# Side-chain replacements in a minibinder against a DUF1244 protein

The target is a DUF1244 domain-containing protein from Erythrobacteraceae. Its binding site spans helices and loops, with a nonpolar patch alongside a group of charged residues. The binder is a 92-residue miniprotein that meets this site through its first and third helices.

Target sequence: MTTNAPDALDQLDDAVAAEAFRRLVRHLRHRHDAQNIELMGLAGFCRNCLADWIRDAGFEGDKLAARELIHGMPMDEWKSTRQAPATEEQLARMEASIAKNRVE

Starting binder sequence: GDDVDDLSDSEKREIIREILKFFRIAYTYLDNGDPLPAFPFNAEGASNLELYKIYLDKVEEILKRYANVDKEVKRDGKDLRKQLKKLIKENQ

Computed backbone of the complex, before any changes:
């Protein structure tokens, strides 16, 4: 039990948060036109990051299992049917964007 | 302790962020099927296989020093190590 709860988000009911998360994941599956590299460049996270976050939260599967859960299909299938090659500009934008994630 | 044990909490957090950034960037290149960048290691002209080995050496160094400092470093470092070892095997 903590004595500090400064963020109202921490009070959100777990079942509500879980349902919203599932909606987010399904939305990102539907919007597969938004490439992971583009999401990284825009916001510093992507579907692969969500997979890492469920592992952080306690998902017991390995990296591949978490990625397949989030993407909704085998990763080989996603890469062959949904993923486009990254451009040099997209990779540079991703690197610059990730640097912003480290605000303390 | 050693040099890691002498670091402040702020210094540890900063180093951990740089490590996780390094892991994320490397994974992004590998996920896209792109060659790993040579310039962080002054390895211009290196083959993909040589770069996989260079990055693996760095990941091993990071794990040796920081795996017990941060859970994400330990997990993500082990995952990256596994992927690099697989790529090395596939490209020999």
């Amino acid at each position: 039990m903590t004595t500090n709860a400064p963020d109202a988000l921490d009070q959100l009911d777990d079942a509500v948060a879980a349902e919203a998360f599932r909606r987010l994941v399904r939305h990102l599956r539907h919007r597969h036109d938004a490439q992971n590299i583009e999401l990284m460049g825009l916001a510093g996270f992507c579907r692969n990051c969500l997979a890492d976050w469920i592992r952080d939260a306690g998902f017991e599967g390995d990296k591949l299992a978490a990625r397949e859960l989030i993407h909704g299909m085998p990763m080989d299938e996603w890469k062959s049917t949904r993923q486009a090659p990254a451009t040099e500009e997209q990779l540079a934008r991703m690197e610059a964007s990730i640097a912003k994630n480290r605000v303390e | 302790g050693d040099d890691v044990d002498d670091l402040s909490d702020s210094e540890k957090r900063e180093i951990i962020r740089e490590i996780l950034k390094f892991f994320r960037i490397a994974y992004t290149y590998l996920d896209n099927g792109d060659p790993l960048p040579a310039f962080p290691f002054n390895a211009e002209g290196a083959s993909n296989l040589e770069l996989y080995k260079i990055y693996l050496d760095k990941v091993e160094e990071i794990l040796k020093r920081y795996a017990n400092v941060d859970k994400e470093v330990k997990r993500d470092g082990k995952d990256l190590r596994k992927q690099l070892k697989k790529l090395i095997k596939e490209n020999q």

Binder helix 1 lies across target M40, C49, M94 and I98 and reaches target K63 and R67, while helix 3 faces target D52, R55 and D56. All structures and changes in binding described here come from computation, not experiment. Each step alters the reference, the best design so far, and is compared with it.

## Step 1: N32Q

Binder N32, on helix 1, rests against target A86. The glutamine variant scores above the starting design and becomes the reference. Q32 touches the same alanine; its extra methylene may let the amide sit more comfortably against the target loop.

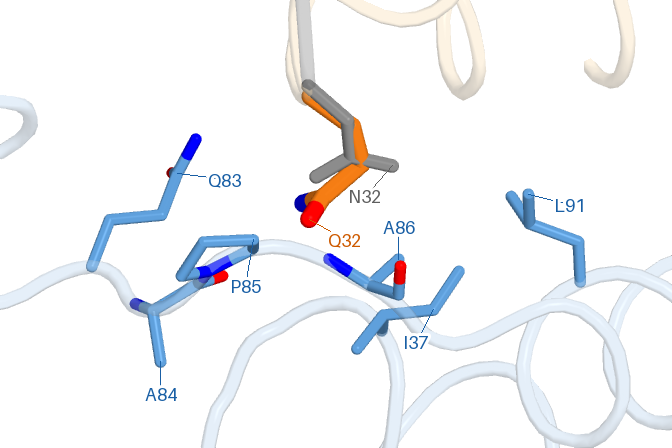
N32Q near target A84, P85 and A86, with the old side chain in gray, the new one in orange and target residues in blue. Each close-up shows one of several predicted models, with close polar atoms joined by dashes; a bond that most other predictions lack is treated as absent in the text.

## Step 2: L20F and E72D

Binder L20, on helix 1, has no consistent target contact, and E72, on helix 3, lies near the like charge of target D56. The pair scores far below the reference and is dropped. No reliable bound structure emerges, so neither replacement can be singled out as the cause.

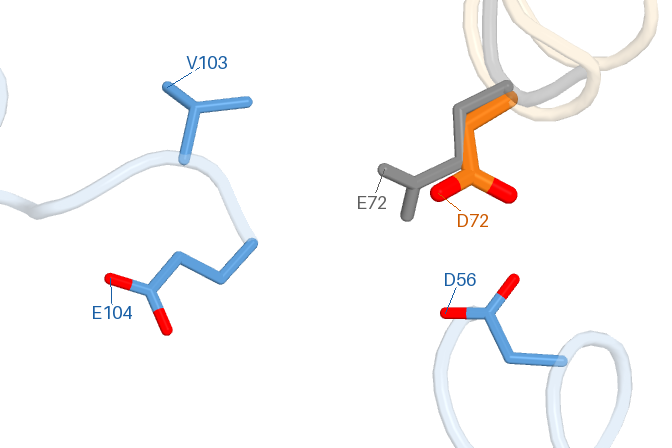
E72D, superimposed on the reference pose, with target D56, V103 and E104.

## Step 3: R24Y

Binder R24, on helix 1, lies against target M40, C49 and I98 and forms a salt bridge with target D52. Tyrosine is predicted to weaken binding and is not kept. Of those partners Y24 retains only I98, which binder K21 no longer touches. The rigid ring probably fits this patch less well than a flexible aliphatic chain.

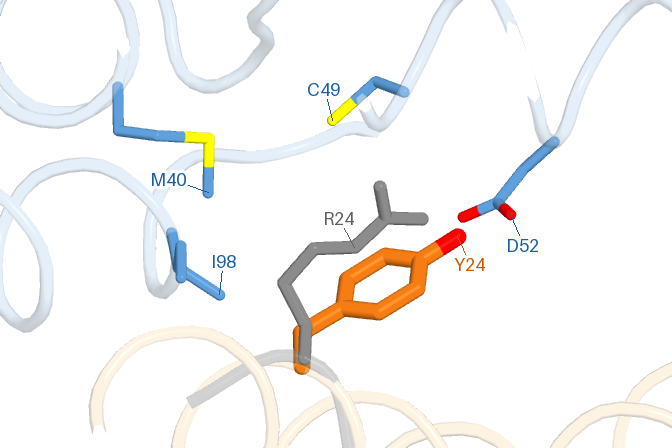
R24Y with target M40, C49, D52 and I98.

## Step 4: L20H

Binder L20, which lacks a steady target partner, now becomes histidine. The variant scores above the reference and takes its place. H20 makes no lasting contact either, and binder D31 loses its salt bridge to target K79, so the contacts do not explain the gain.

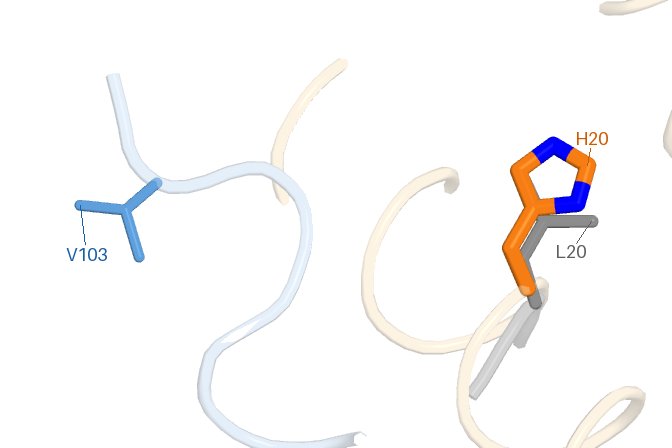
L20H with target V103.

## Step 5: R17D and Q32M

On helix 1, binder R17 grazes target R102 and V103, while binder Q32 now touches target I37 and A86 and hydrogen-bonds to the backbone of target A84. These replacements are predicted to weaken binding greatly and are discarded. The variant cannot be placed with confidence. Methionine's lack of a hydrogen-bonding amide may matter, as may the charge reversal at position 17.

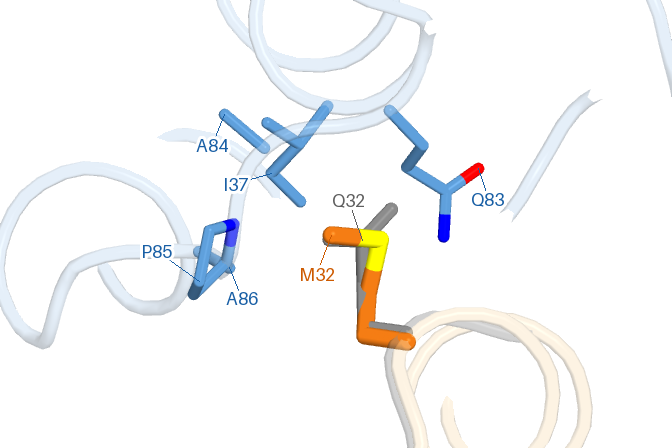
Q32M with target I37, A84 and A86.

## Step 6: E72R

Binder E72 sits against target D56, bringing negative charges together. Arginine is predicted to strengthen binding and is carried forward. R72 keeps the contact and forms a salt bridge with that aspartate, so the gain probably comes from turning repulsion into attraction.

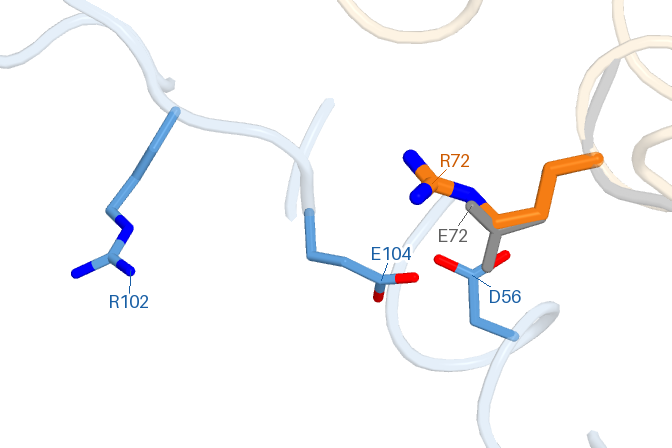
E72R with target D56, R102 and E104.

## Step 7: D79P

Binder D79, on helix 3, forms a salt bridge with target R55 and leans on target K63. Proline scores far below the reference, and aspartate stays. No dependable complex is predicted. Proline removes the charge and lacks the backbone NH that helices use for hydrogen bonding; either could contribute.

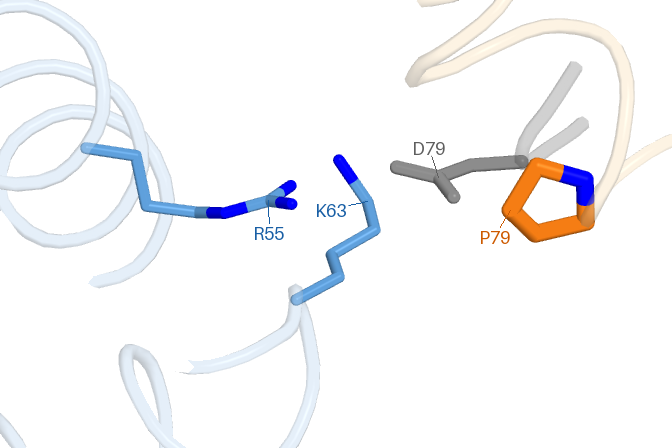
D79P with target R55 and K63.

## Step 8: F39Y and Q83D

Neither binder F39, in a loop, nor binder Q83, on helix 3, touches the target consistently. Together the replacements score above the reference, and both are kept. Y39 rests against target E95 and hydrogen-bonds to it, while binder D83 forms a salt bridge with target K63. A contact between binder R17 and target V103 is lost. The added hydroxyl and carboxylate plausibly extend the interface, though their contributions cannot be separated.

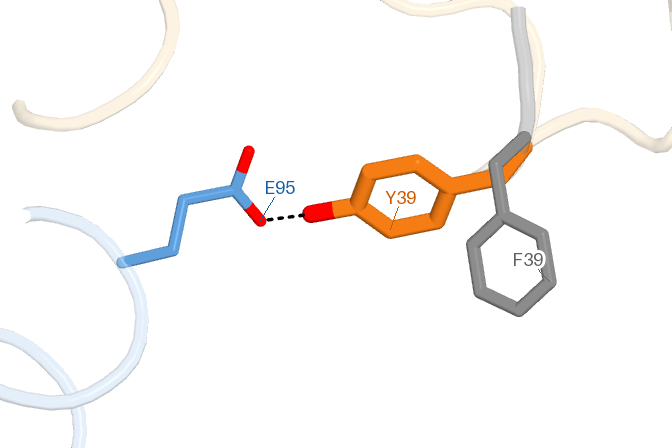
F39Y with target E95.

## Step 9: R24L and Y27D

Binder R24 covers target M40, C49 and I98 and pairs with target D52; binder Y27, a turn along helix 1, touches target K63. The combination is predicted to strengthen binding and becomes the reference.

L24 gives up the salt bridge but preserves the nonpolar contacts, and D27 forms salt bridges with target K63 and R67. Binder D31 also regains target K79, and binder D34 meets target L91. Each new side chain seems suited to its surroundings, although neither is tested alone. Arginine is evidently dispensable in this setting, which suggests that lost packing contributes to the tyrosine result in step 3.

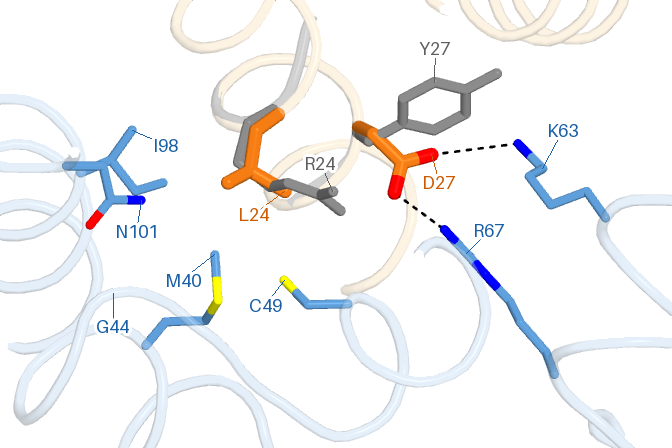
R24L and Y27D with target M40, C49, K63, R67 and I98.

## Step 10: T28V

Binder T28, on helix 1, contacts target M94. Valine, similar in shape but nonpolar, scores about level with the reference and is not adopted. V28 adds target M40 while binder L24 loses target C49, changes that may offset each other.

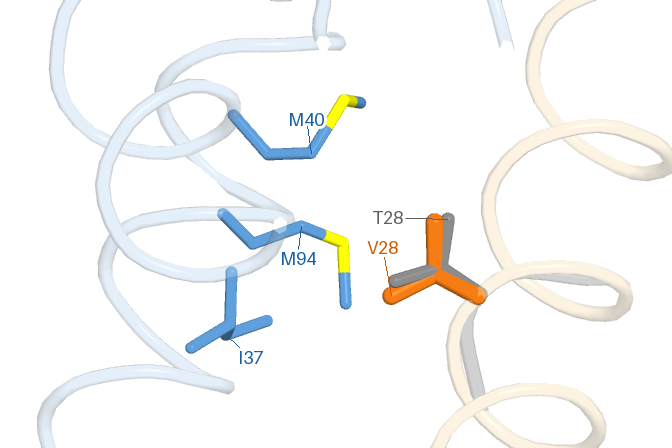
T28V with target I37, M40 and M94.

## Step 11: T28F

The same threonine beside target M94 now becomes phenylalanine. Predicted binding is essentially unchanged, so T28 remains. The ring reaches target N36, I37, M40, C46 and M94, and binder Q32 gains a hydrogen bond to target Q83. However, binder L24, D31 and Q32 lose their contacts with target C49, Q83 and A86, respectively. The larger side chain appears to win contacts at its neighbors' expense.

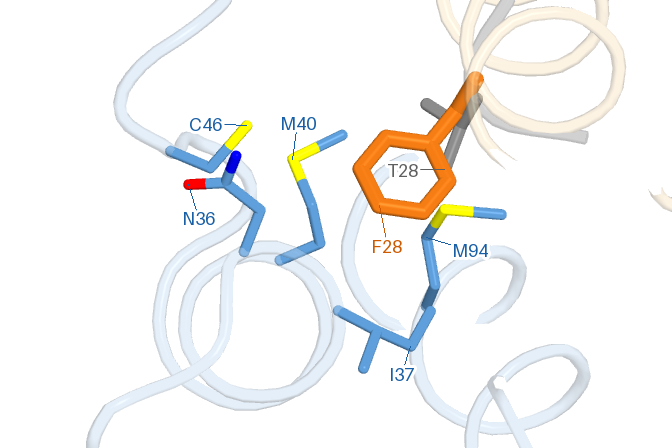
T28F with target N36, I37, M40, C46 and M94.

## Step 12: R17K

Binder R17 only brushes target V103. Lysine scores about the same, leaving the reference as it is. K17 settles against that valine and keeps the positive charge, probably too small a difference to matter at the rim of the interface.

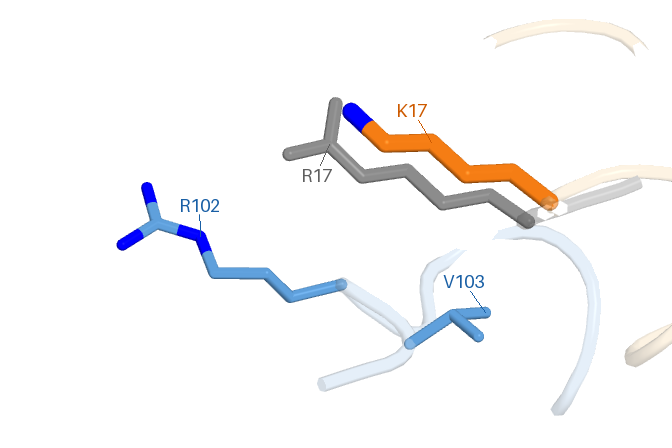
R17K with target R102 and V103.

## Step 13: I25Y

Binder I25, on helix 1, lies against target E95 and I98. The tyrosine variant scores below the reference and is set aside. Y25 keeps target E95 but loses I98, suggesting that the compact, branched isoleucine fits this surface better.

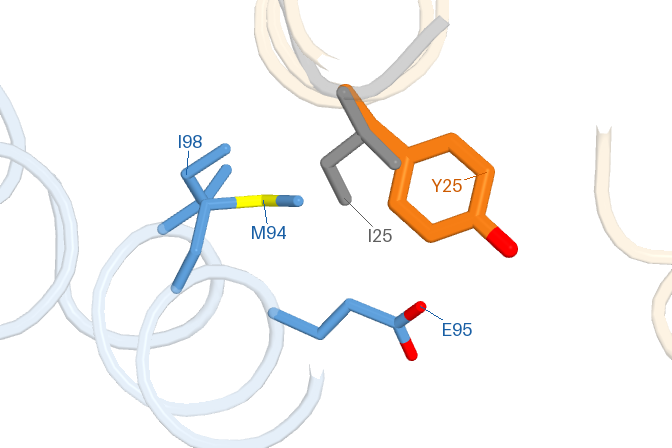
I25Y with target M94, E95 and I98.

## Step 14: K21Y and R75Y

Binder K21, on helix 1, touches target I98 and A99 and hydrogen-bonds to the latter's backbone. Binder R75, on helix 3, lies against the like-charged target R55 and forms a salt bridge with target D56. The double replacement scores far below the reference and is dropped.

Y21 touches target I98, N101 and R102 and hydrogen-bonds to the N101 backbone, but Y75 has no stable partner. Binder E18 gains a salt bridge with target R102, while binder H20 and L24 lose target V103 and C49. The missing salt bridge at position 75 is a plausible cause, though the shifts along helix 1 may share responsibility.

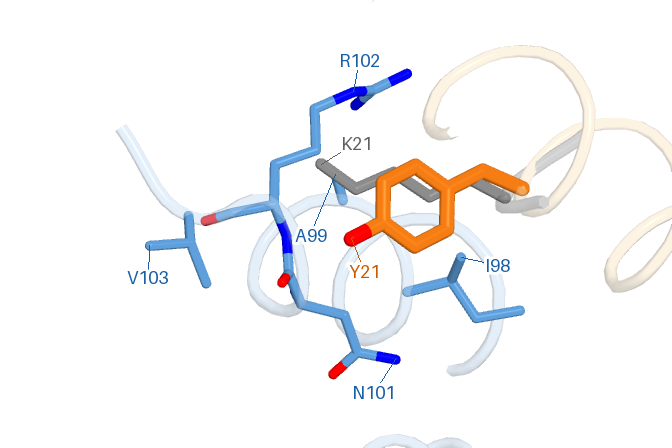
K21Y with target I98, A99, N101 and R102.

## Step 15: H20L

In the current reference, binder H20 touches target V103. Restoring leucine leaves predicted binding about the same, and histidine is retained. L20 touches the same valine, while binder R72 loses its salt bridge to target D56. The advantage of histidine in step 4 may therefore depend on the surrounding sequence.

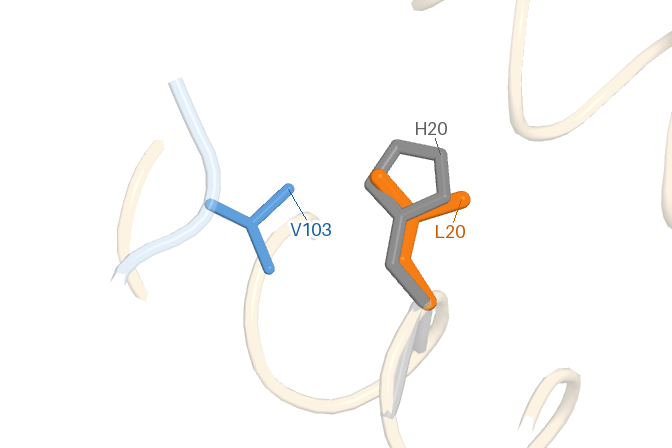
H20L with target V103.

## Step 16: D79F

Binder D79 still pairs with target R55 and touches target K63. Phenylalanine is predicted to weaken binding sharply and is rejected. F79 stays against the lysine but cannot pair with the arginine, and binder D83 loses its salt bridge to target K63. A bulky neutral ring seems poorly matched to this positive patch.

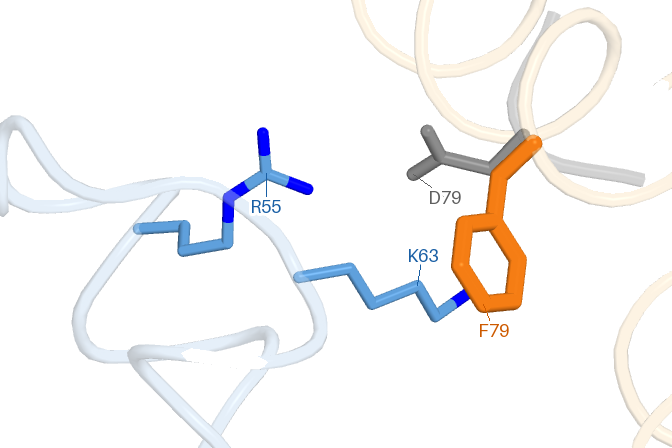
D79F with target R55 and K63.

## Step 17: D31G and D79P

Binder D31, on helix 1, forms salt bridges with target R67 and K79, a hydrogen bond to target N48 and a backbone hydrogen bond to target Q83. Binder D79 engages target R55 and K63. The variant scores below the reference, which stands.

G31 keeps only the backbone bond, and P79 only the contact with target K63. Binder K21 loses its hydrogen bond to target A99, and binder L24 loses target C49; binder R75 packs against target D56 in place of R72. Lost charge pairing and helix-destabilizing residues probably account for the decline. The contacts do not explain why it is milder than for D79P alone on an earlier reference.

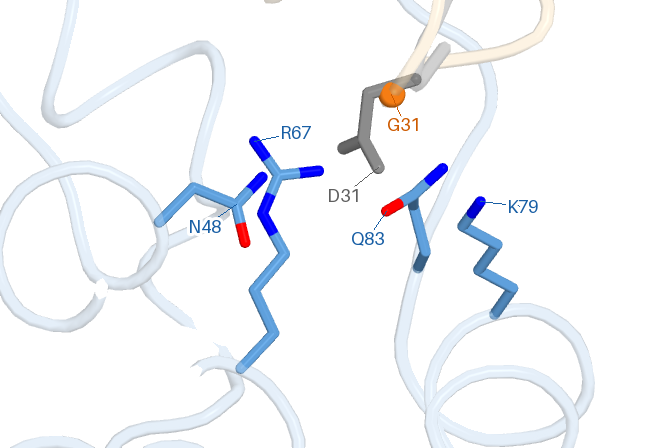
D31G with target N48, R67, K79 and Q83.

## The final design: L20H, R24L, Y27D, N32Q, F39Y, E72R and Q83D

The best design in the series is the reference established in step 9. It scores far above the starting binder, and its interface is predicted with confidence.

Final binder sequence: GDDVDDLSDSEKREIIREIHKFFLIADTYLDQGDPLPAYPFNAEGASNLELYKIYLDKVEEILKRYANVDKRVKRDGKDLRKDLKKLIKENQ

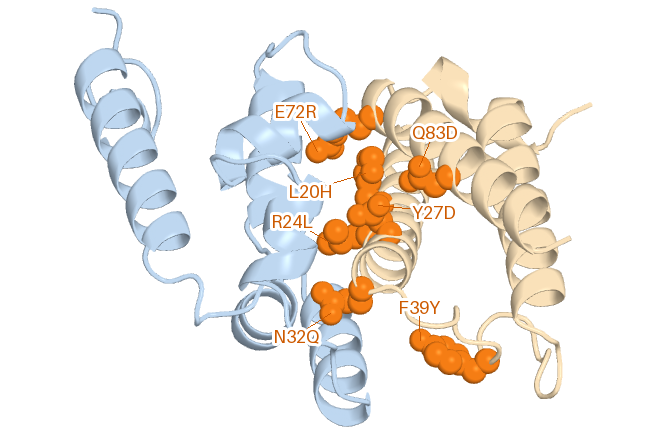
The final complex, with the target in pale blue, the binder in pale orange and side chains that differ from the start as orange spheres.

## What this target wants from a binder

On the nonpolar patch, the predictions favor aliphatic side chains: binder L24 against target M40, C49 and I98, with binder I25 and K21 also covering I98. Nearby, they favor glutamine over asparagine at binder position 32, and the best design offers Y29 and Y39 as hydrogen-bond partners for target E95.

Elsewhere they favor complementary charge. Aspartates at binder positions 27, 31, 79 and 83 meet the basic group of target R55, K63, R67 and K79, while arginines at binder positions 72 and 75 meet target D56.

Binder position 28 tolerates valine or phenylalanine without benefit, position 17 accepts lysine, and position 20 takes histidine or leucine in the final setting. The predictions argue against tyrosine at binder positions 24 and 25, against proline or phenylalanine at 79, and against an acidic residue at 72, facing target D56.